Q: What chemical problem does this site pose?

A: The target is a restriction endonuclease from Cyanophyceae. Its site mixes small hydrophobic patches with acidic side chains and exposed backbone, so a binder has to cover the nonpolar parts while satisfying the polar groups beside them. All structures and binding outcomes here are computed, and none has been tested by experiment.

Q: The target sequence is: MNFKEAISATHLLKDAYRNGLQALGNYSNKVRPSDTKKCEGSVDIDAAVRGIYPNASRWDYVIGYDGTKYFIEVHSAETSEVTTVLKKFRWLKDFLVTDAPELNKQQKKRFYWISSGGNNILRGSPQARQLAQSGITLDRQLNL

The starting binder is: HHHKHYSKKLREKIKSYEEYRYKRYYEAIKEALIELGLEKLLNDEKVHEKYYKALLKAGNKLRLLKRIILTLHKNPEKKEVDIQ

Here is the predicted structure of the unmutated complex.
Amino acid sequence: MNFKEAISATHLLKDAYRNGLQALGNYSNKVRPSDTKKCEGSVDIDAAVRGIYPNASRWDYVIGYDGTKYFIEVHSAETSEVTTVLKKFRWLKDFLVTDAPELNKQQKKRFYWISSGGNNILRGSPQARQLAQSGITLDRQLNL
Amino acid sequence: HHHKHYSKKLREKIKSYEEYRYKRYYEAIKEALIELGLEKLLNDEKVHEKYYKALLKAGNKLRLLKRIILTLHKNPEKKEVDIQ
């Protein structure tokens, strides 16, 4: 099942599928594919599920590229924000199991935090250690 | 005027999702009962309703379903499971 098919099978996301990186809007320039023909589409998860989960700490986006699903959170990279992003990640993992099983079955999933500015997370902090162990990659942009 | 149509569309989306969720959870409960060796309960609609309600109260987290079922099966007087 490819990315578009997995999104189409996901009740809460099926109407939010967009071509290429269009779902990222102004943040599309933070994702830099080496081959735009390998882009498989994009979804604004936060907007798509806000009506159903208005009070949840919702993750931002997912894109498909070259057979891999990249779950993308655009967020300021401050030490105090690590807990917020980890809470969004916990919500995302539950959302994938509960509401997006077809998307979740895919083995090639990557989780990115794209910093909206510089990386100001204090080295050696407990938060930096939590992030390093989470499976989330922090970068200023996603090069694909 | 457009505000009313917008609210109606949201209500319809919620209703549509709730219908989808009921069917999905019902099948997940059946699968979990089989996996747990509780096939005698497959046709017990009161048991399905109990587990469905407990799943809603636990925050709609299907990863907890087997834990919820086992706990409530062992403690028939309980109606919900305290998660965390």
């Amino acid at each position: 099942m490819n990315f578009k098919e997995a999104i189409s099978a996901t009740h809460l996301l099926k109407d939010a599928y967009r071509n290429g990186l269009q779902a990222l809007g102004n943040y599309s320039n933070k994702v830099r594919p080496s081959d735009t023909k390998k882009c498989e589409g994009s979804v604004d998860i936060d907007a798509a599920v806000r009506g159903i989960y208005p009070n949840a700490s919702r993750w931002d986006y997912v894109i498909g590229y070259d057979g891999t699903k990249y779950f993308i959170e655009v967020h300021s990279a401050e030490t105090s924000e690590v807990t917020t992003v980890l809470k969004k990640f916990r919500w995302l993992k539950d959302f994938l199991v509960t509401d997006a099983p077809e998307l979740n079955k895919q083995q090639k999933k990557r989780f990115y935090w794209i910093s909206s500015g510089g990386n100001n997370i204090l080295r050696g902090s407990p938060q930096a250690r939590q992030l390093a162990q989470s499976g989330i990659t922090l970068d200023r942009q996603l090069n694909l | 005027h457009h505000h009313k149509h917008y609210s109606k569309k949201l209500r319809e989306k919620i209703k549509s999702y709730e219908e989808y969720r009921y069917k999905r959870y019902y099948e997940a409960i059946k699968e979990a009962l089989i996996e747990l060796g509780l096939e005698k309960l497959l046709n017990d609609e009161k048991v399905h309703e109990k587990y469905y309600k407990a799943l809603l109260k636990a925050g709609n987290k299907l990863r907890l379903l087997k834990r919820i079922i086992l706990t409530l099966h062992k403690n028939p007087e309980k109606k919900e499971v305290d998660i965390q």

Where do they meet?

A: The binder's first helix runs past target H11, L12, A48, G51, I52 and Y53, and on to V97, T98, D99 and P101. Binder residues 60 to 63, where a loop enters the third helix, meet target D94 and T98. Each variant is compared with the reference, the best design so far.

Q: What do the binder substitutions K40E and I83F do? Both are in loops, with no steady target contact.

A: The variant is a better predicted binder and becomes the reference. Neither new residue holds a contact, and binder K61 loses its salt bridge to target D94 while still lying against it. The contacts do not explain the gain.

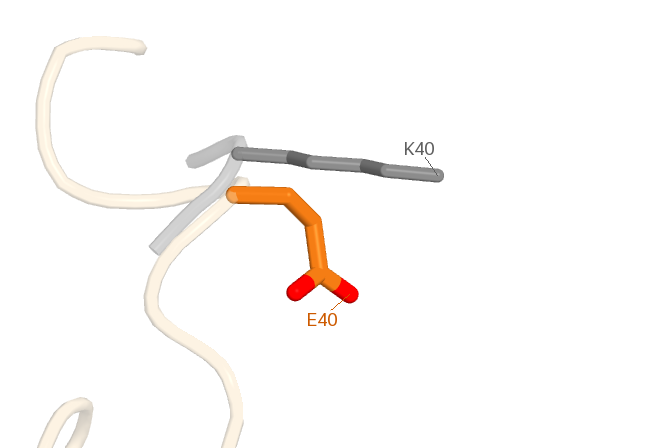
K40E, with no target residue near enough to draw; close-ups show old side chains in gray, new ones in orange and target residues in blue. In every panel, a dashed line is a polar contact in that particular model; the discussion ignores those that don't recur across predictions.

Q: How about L42I with R63S? Loop residue L42 is off the interface, while R63 forms a salt bridge with target D94.

A: Predicted binding is about the same, so the reference stays. I42 is also off the interface, S63 hydrogen-bonds to D94, and binder K61 regains its salt bridge. Those polar bonds may make up for the arginine.

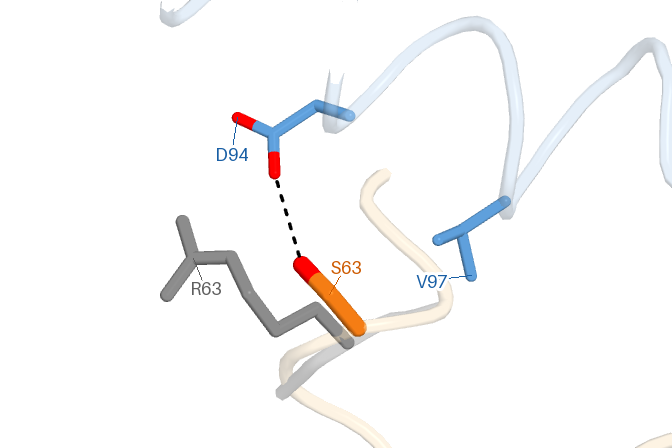
R63S beside target D94 and V97.

Q: And K61Y with R63D? K61 rests against target D94, and R63 pairs with its charge.

A: This is a far poorer predicted binder, with no reliable placement on the target. Removing both positive charges and putting an acid beside D94 probably turns attraction into repulsion.

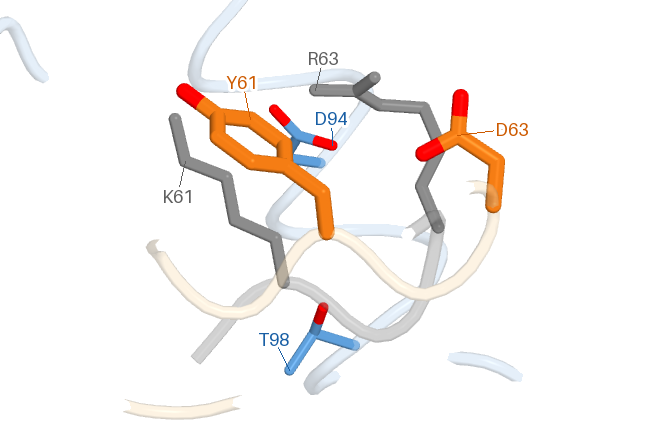
K61Y and R63D near target D94 and T98, overlaid on the earlier design's pose.

Q: K13, in the first helix, hydrogen-bonds to the backbone of target A48. What happens with K13P?

A: The result is a much poorer predicted binder, and its position is uncertain. Proline cannot donate that hydrogen bond, and it may also distort the helix that carries much of the interface.

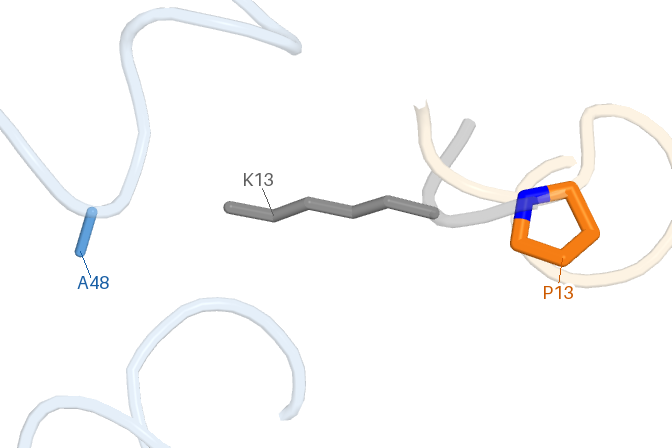
K13P near target A48, overlaid on the earlier design's pose.

Q: What of R11K with R63Y? Binder R11, in the first helix, has no steady contact, and R63 bridges to target D94.

A: They make a far poorer predicted binder. K11 stays off the interface, and Y63 lies against target V97 instead of pairing with D94. Binder Y25 loses its contact with T98, L62 its backbone hydrogen bond to T98, and K61 its contact with D94. The ring probably unsettles this whole patch, though R11K may contribute.

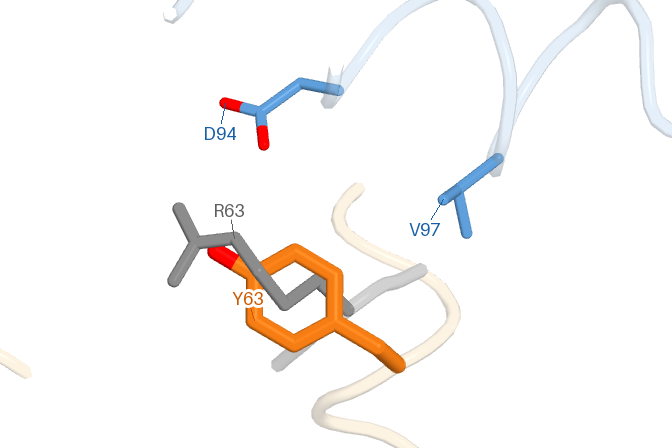
R63Y with target D94 and V97.

Q: Y25, in the first helix, sits against target T98, and K74, in the third, has no steady contact. How do Y25F and K74E fare?

A: Together they give a better predicted binder, and both enter the reference. F25 still sits against T98, E74 makes no steady contact, and binder L10 loses touch with target G51. The tyrosine hydroxyl seems dispensable, but neither substitution can be credited separately.

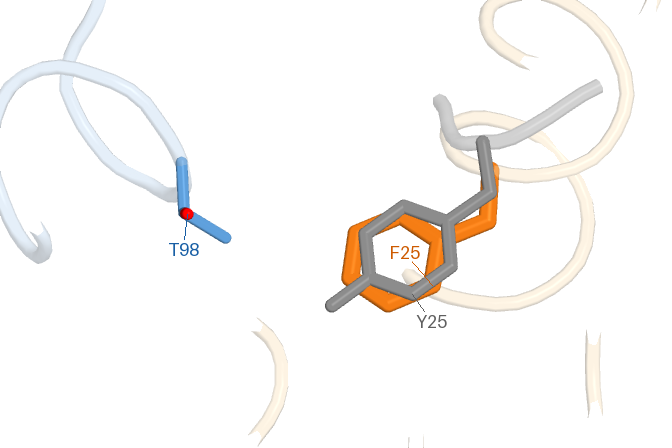
Y25F next to target T98.

Q: What about R24L with K61R? R24 hydrogen-bonds to the backbone of target V97 and T98 and leans on P101, while K61 contacts D94.

A: This variant is a comparable predicted binder, and the reference is unchanged. L24 only grazes T98, R61 keeps the contact with D94, and binder Y17 no longer packs against D99. Either the hydrogen bonds from R24 are not essential, or R61 offsets their loss.

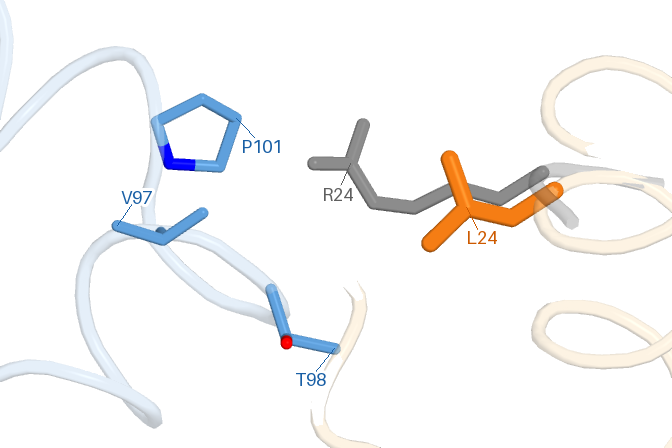
R24L with target V97, T98 and P101.

Q: Suppose R63H alone replaces the arginine paired with target D94?

A: That is a much poorer predicted binder. H63 just brushes D94 and V97, and binder K61 leaves D94, although L10 returns to target G51. Histidine is mostly uncharged at neutral pH and apparently fails to make the close polar bond that arginine and serine manage.

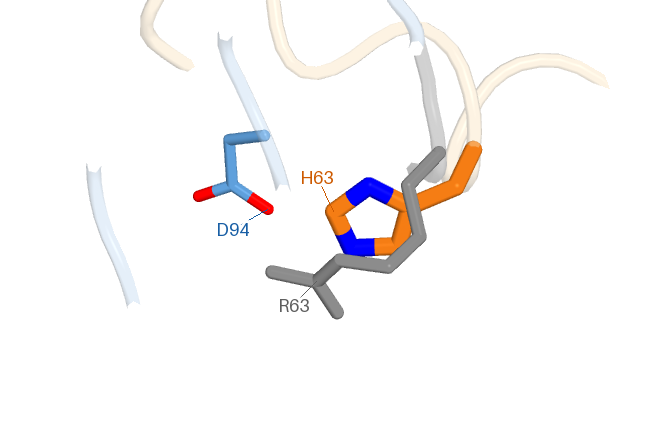
R63H beside target D94.

Q: K61 lies along target D94. What does K61E do?

A: It yields a far poorer predicted binder, without a dependable docked position. The likely cause is glutamate repelling D94, where lysine and arginine offer a complementary charge.

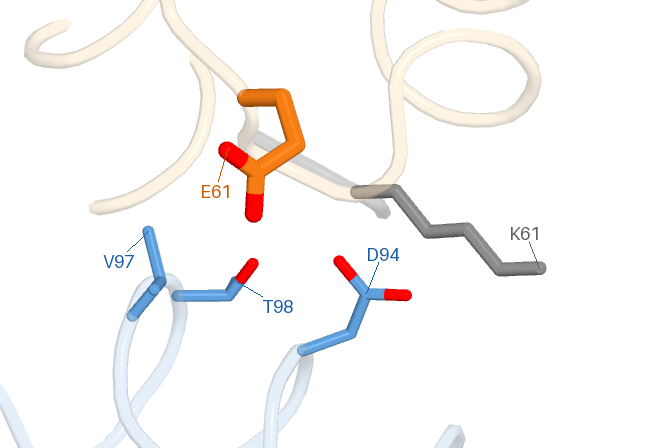
K61E near target D94, V97 and T98, overlaid on the earlier design's pose.

Q: How does Y17K go with K61Y? Y17 nestles against target H11, L12, I52 and D99 and hydrogen-bonds to Y53 and D99. K61 touches D94.

A: The pair gives a much poorer predicted binder with no settled arrangement. Lysine probably cannot fill the space of the ring, but the charge near D94 goes too, so the cause is ambiguous.

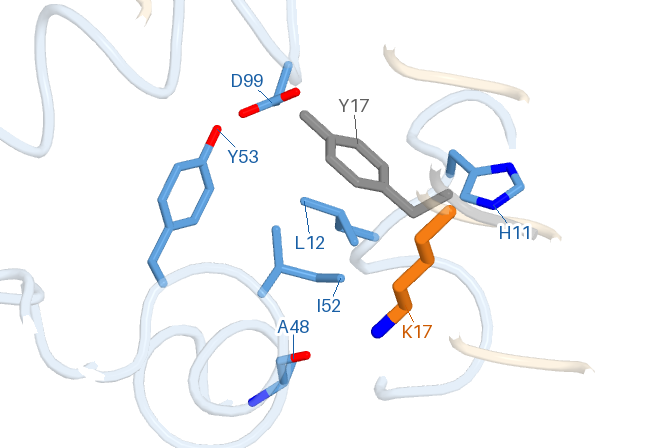
Y17K among target H11, L12, A48, I52, Y53 and D99, overlaid on the earlier design's pose.

Q: And H1Y with K61M? H1, at the binder's tip, has no steady contact, and K61 meets target D94.

A: This is a far poorer predicted binder that cannot be placed with confidence. Methionine has roughly the shape of lysine without its charge, which suggests that the charge matters, though H1Y is not ruled out.

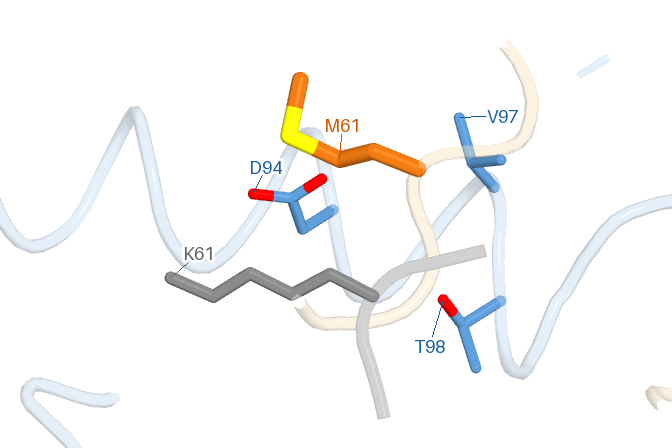
K61M near target D94, V97 and T98, overlaid on the earlier design's pose.

Q: L62 packs against target T98 and hydrogen-bonds to it through the backbone, while R63 bridges to D94. What follows from L62K with R63Y?

A: A much poorer predicted binder results, and its docking is unclear. Lysine may suit the snug contact with T98 less than leucine does, but Y63 also appears in an earlier poor variant and could be enough by itself.

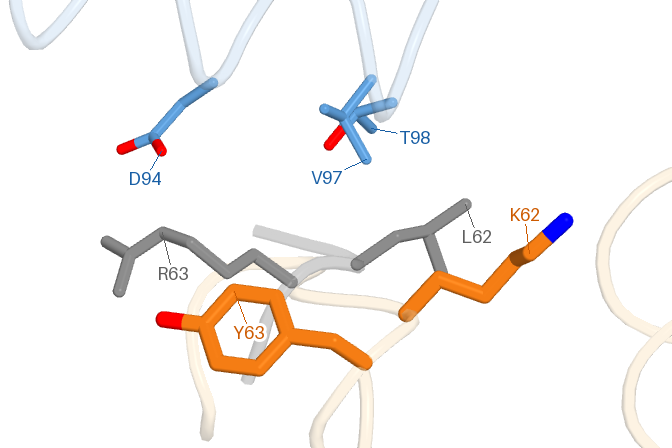
L62K and R63Y with target D94, V97 and T98.

Q: What about Y17F with K61Y? The Y17 ring covers target H11, L12 and I52, its hydrogen bonds reach Y53 and D99, and K61 contacts D94.

A: The variant is a far poorer predicted binder, with no trustworthy pose. Phenylalanine lacks the hydroxyl for those bonds. However, every variant carrying K61Y fares badly, so the value of that hydroxyl remains uncertain.

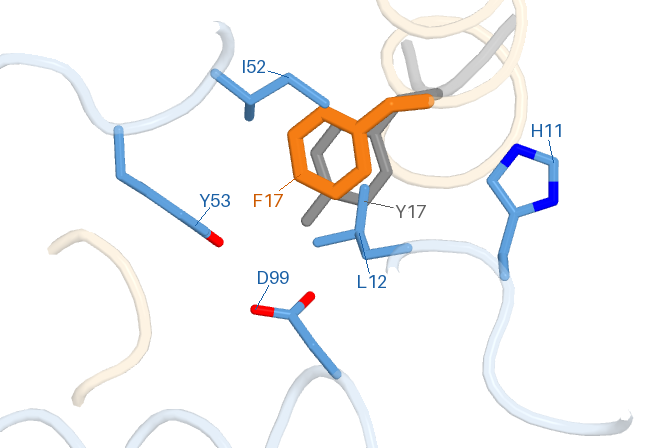
Y17F among target H11, L12, I52, Y53 and D99.

Q: Y20, in the first helix, rests on target H11. How does Y20W fare?

A: It is a better predicted binder and takes over as the reference. W20 keeps the contact with H11 and also reaches D99. The larger ring probably helps by covering more of the surface between them.

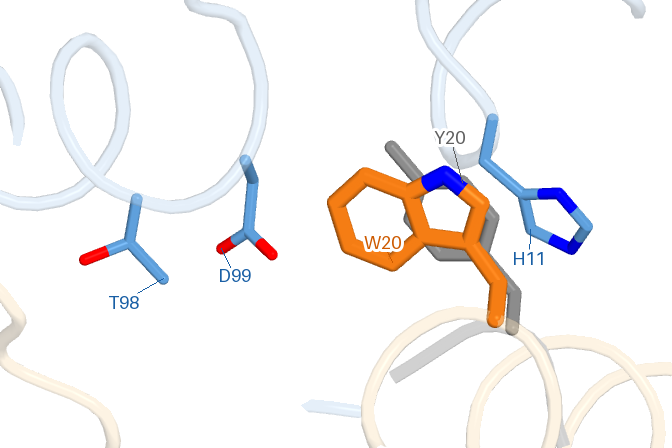
Y20W with target H11, T98 and D99.

Q: And R24D, replacing the arginine that bonds to the backbone of target V97 and T98 and touches P101?

A: That makes a much poorer predicted binder, lacking a reliable placement. Since leucine is tolerated here alongside K61R, lost hydrogen bonds may not be the whole reason. Aspartate probably brings an unwelcome negative charge near backbone carbonyls and D99.

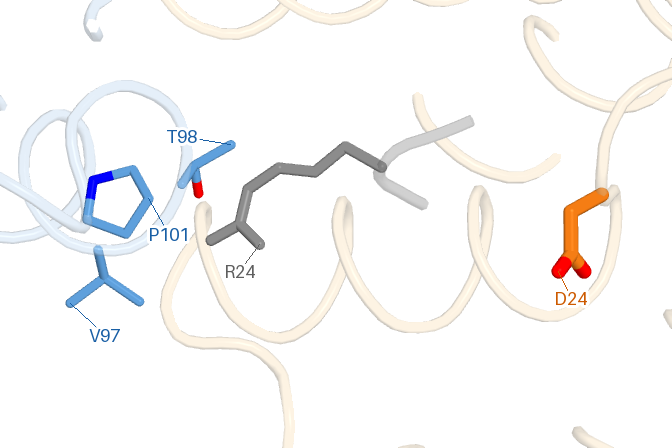
R24D near target V97, T98 and P101, overlaid on the earlier design's pose.

Q: What does R63M do in place of the salt bridge to target D94?

A: It gives a far poorer predicted binder whose position is unresolved. Methionine is long and flexible but offers D94 neither a charge nor a hydrogen bond, so length alone appears insufficient.

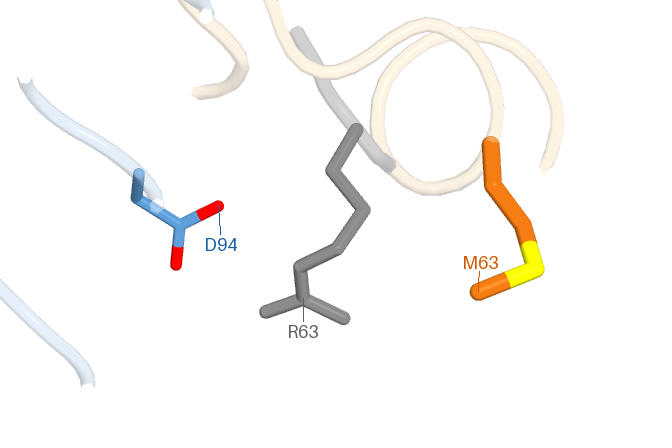
R63M beside target D94.

Q: Which design is best overall?

A: The one carrying Y20W, Y25F, K40E, K74E and I83F. It is a far better predicted binder than the start, with a confidently modelled interface.

Its sequence is: HHHKHYSKKLREKIKSYEEWRYKRFYEAIKEALIELGLEELLNDEKVHEKYYKALLKAGNKLRLLKRIILTLHENPEKKEVDFQ

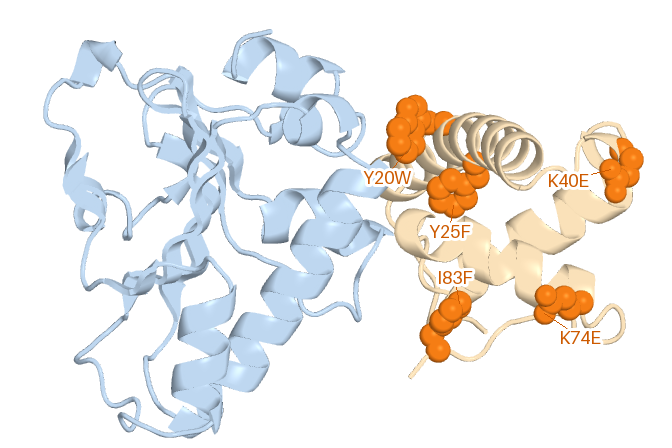
The final complex, with the target in pale blue, the binder in pale orange and side chains that differ from the start as orange spheres.

Q: What does this target want from a binder?

A: The predictions favor an intact first helix, with K13 bonding to target A48, I14 against I52, S16 bonding to H11, and aromatic rings along its face. Y17 sits among target H11, L12, I52, Y53 and D99, though it is never varied alone. Tryptophan is preferred to tyrosine at 20, and phenylalanine serves at 25.

In the second patch, binder N60 and L62 hold target T98 through backbone hydrogen bonds, and N60 also meets Y53. Beside D94, the predictions favor a positive side chain at 61 and a polar partner at 63, either arginine or possibly serine. They disfavor proline at 13, acids at 24 or 61, and histidine or methionine at 63. Tyrosine or methionine at 61 and tyrosine or aspartate at 63 also look best avoided, although each appears only alongside another substitution.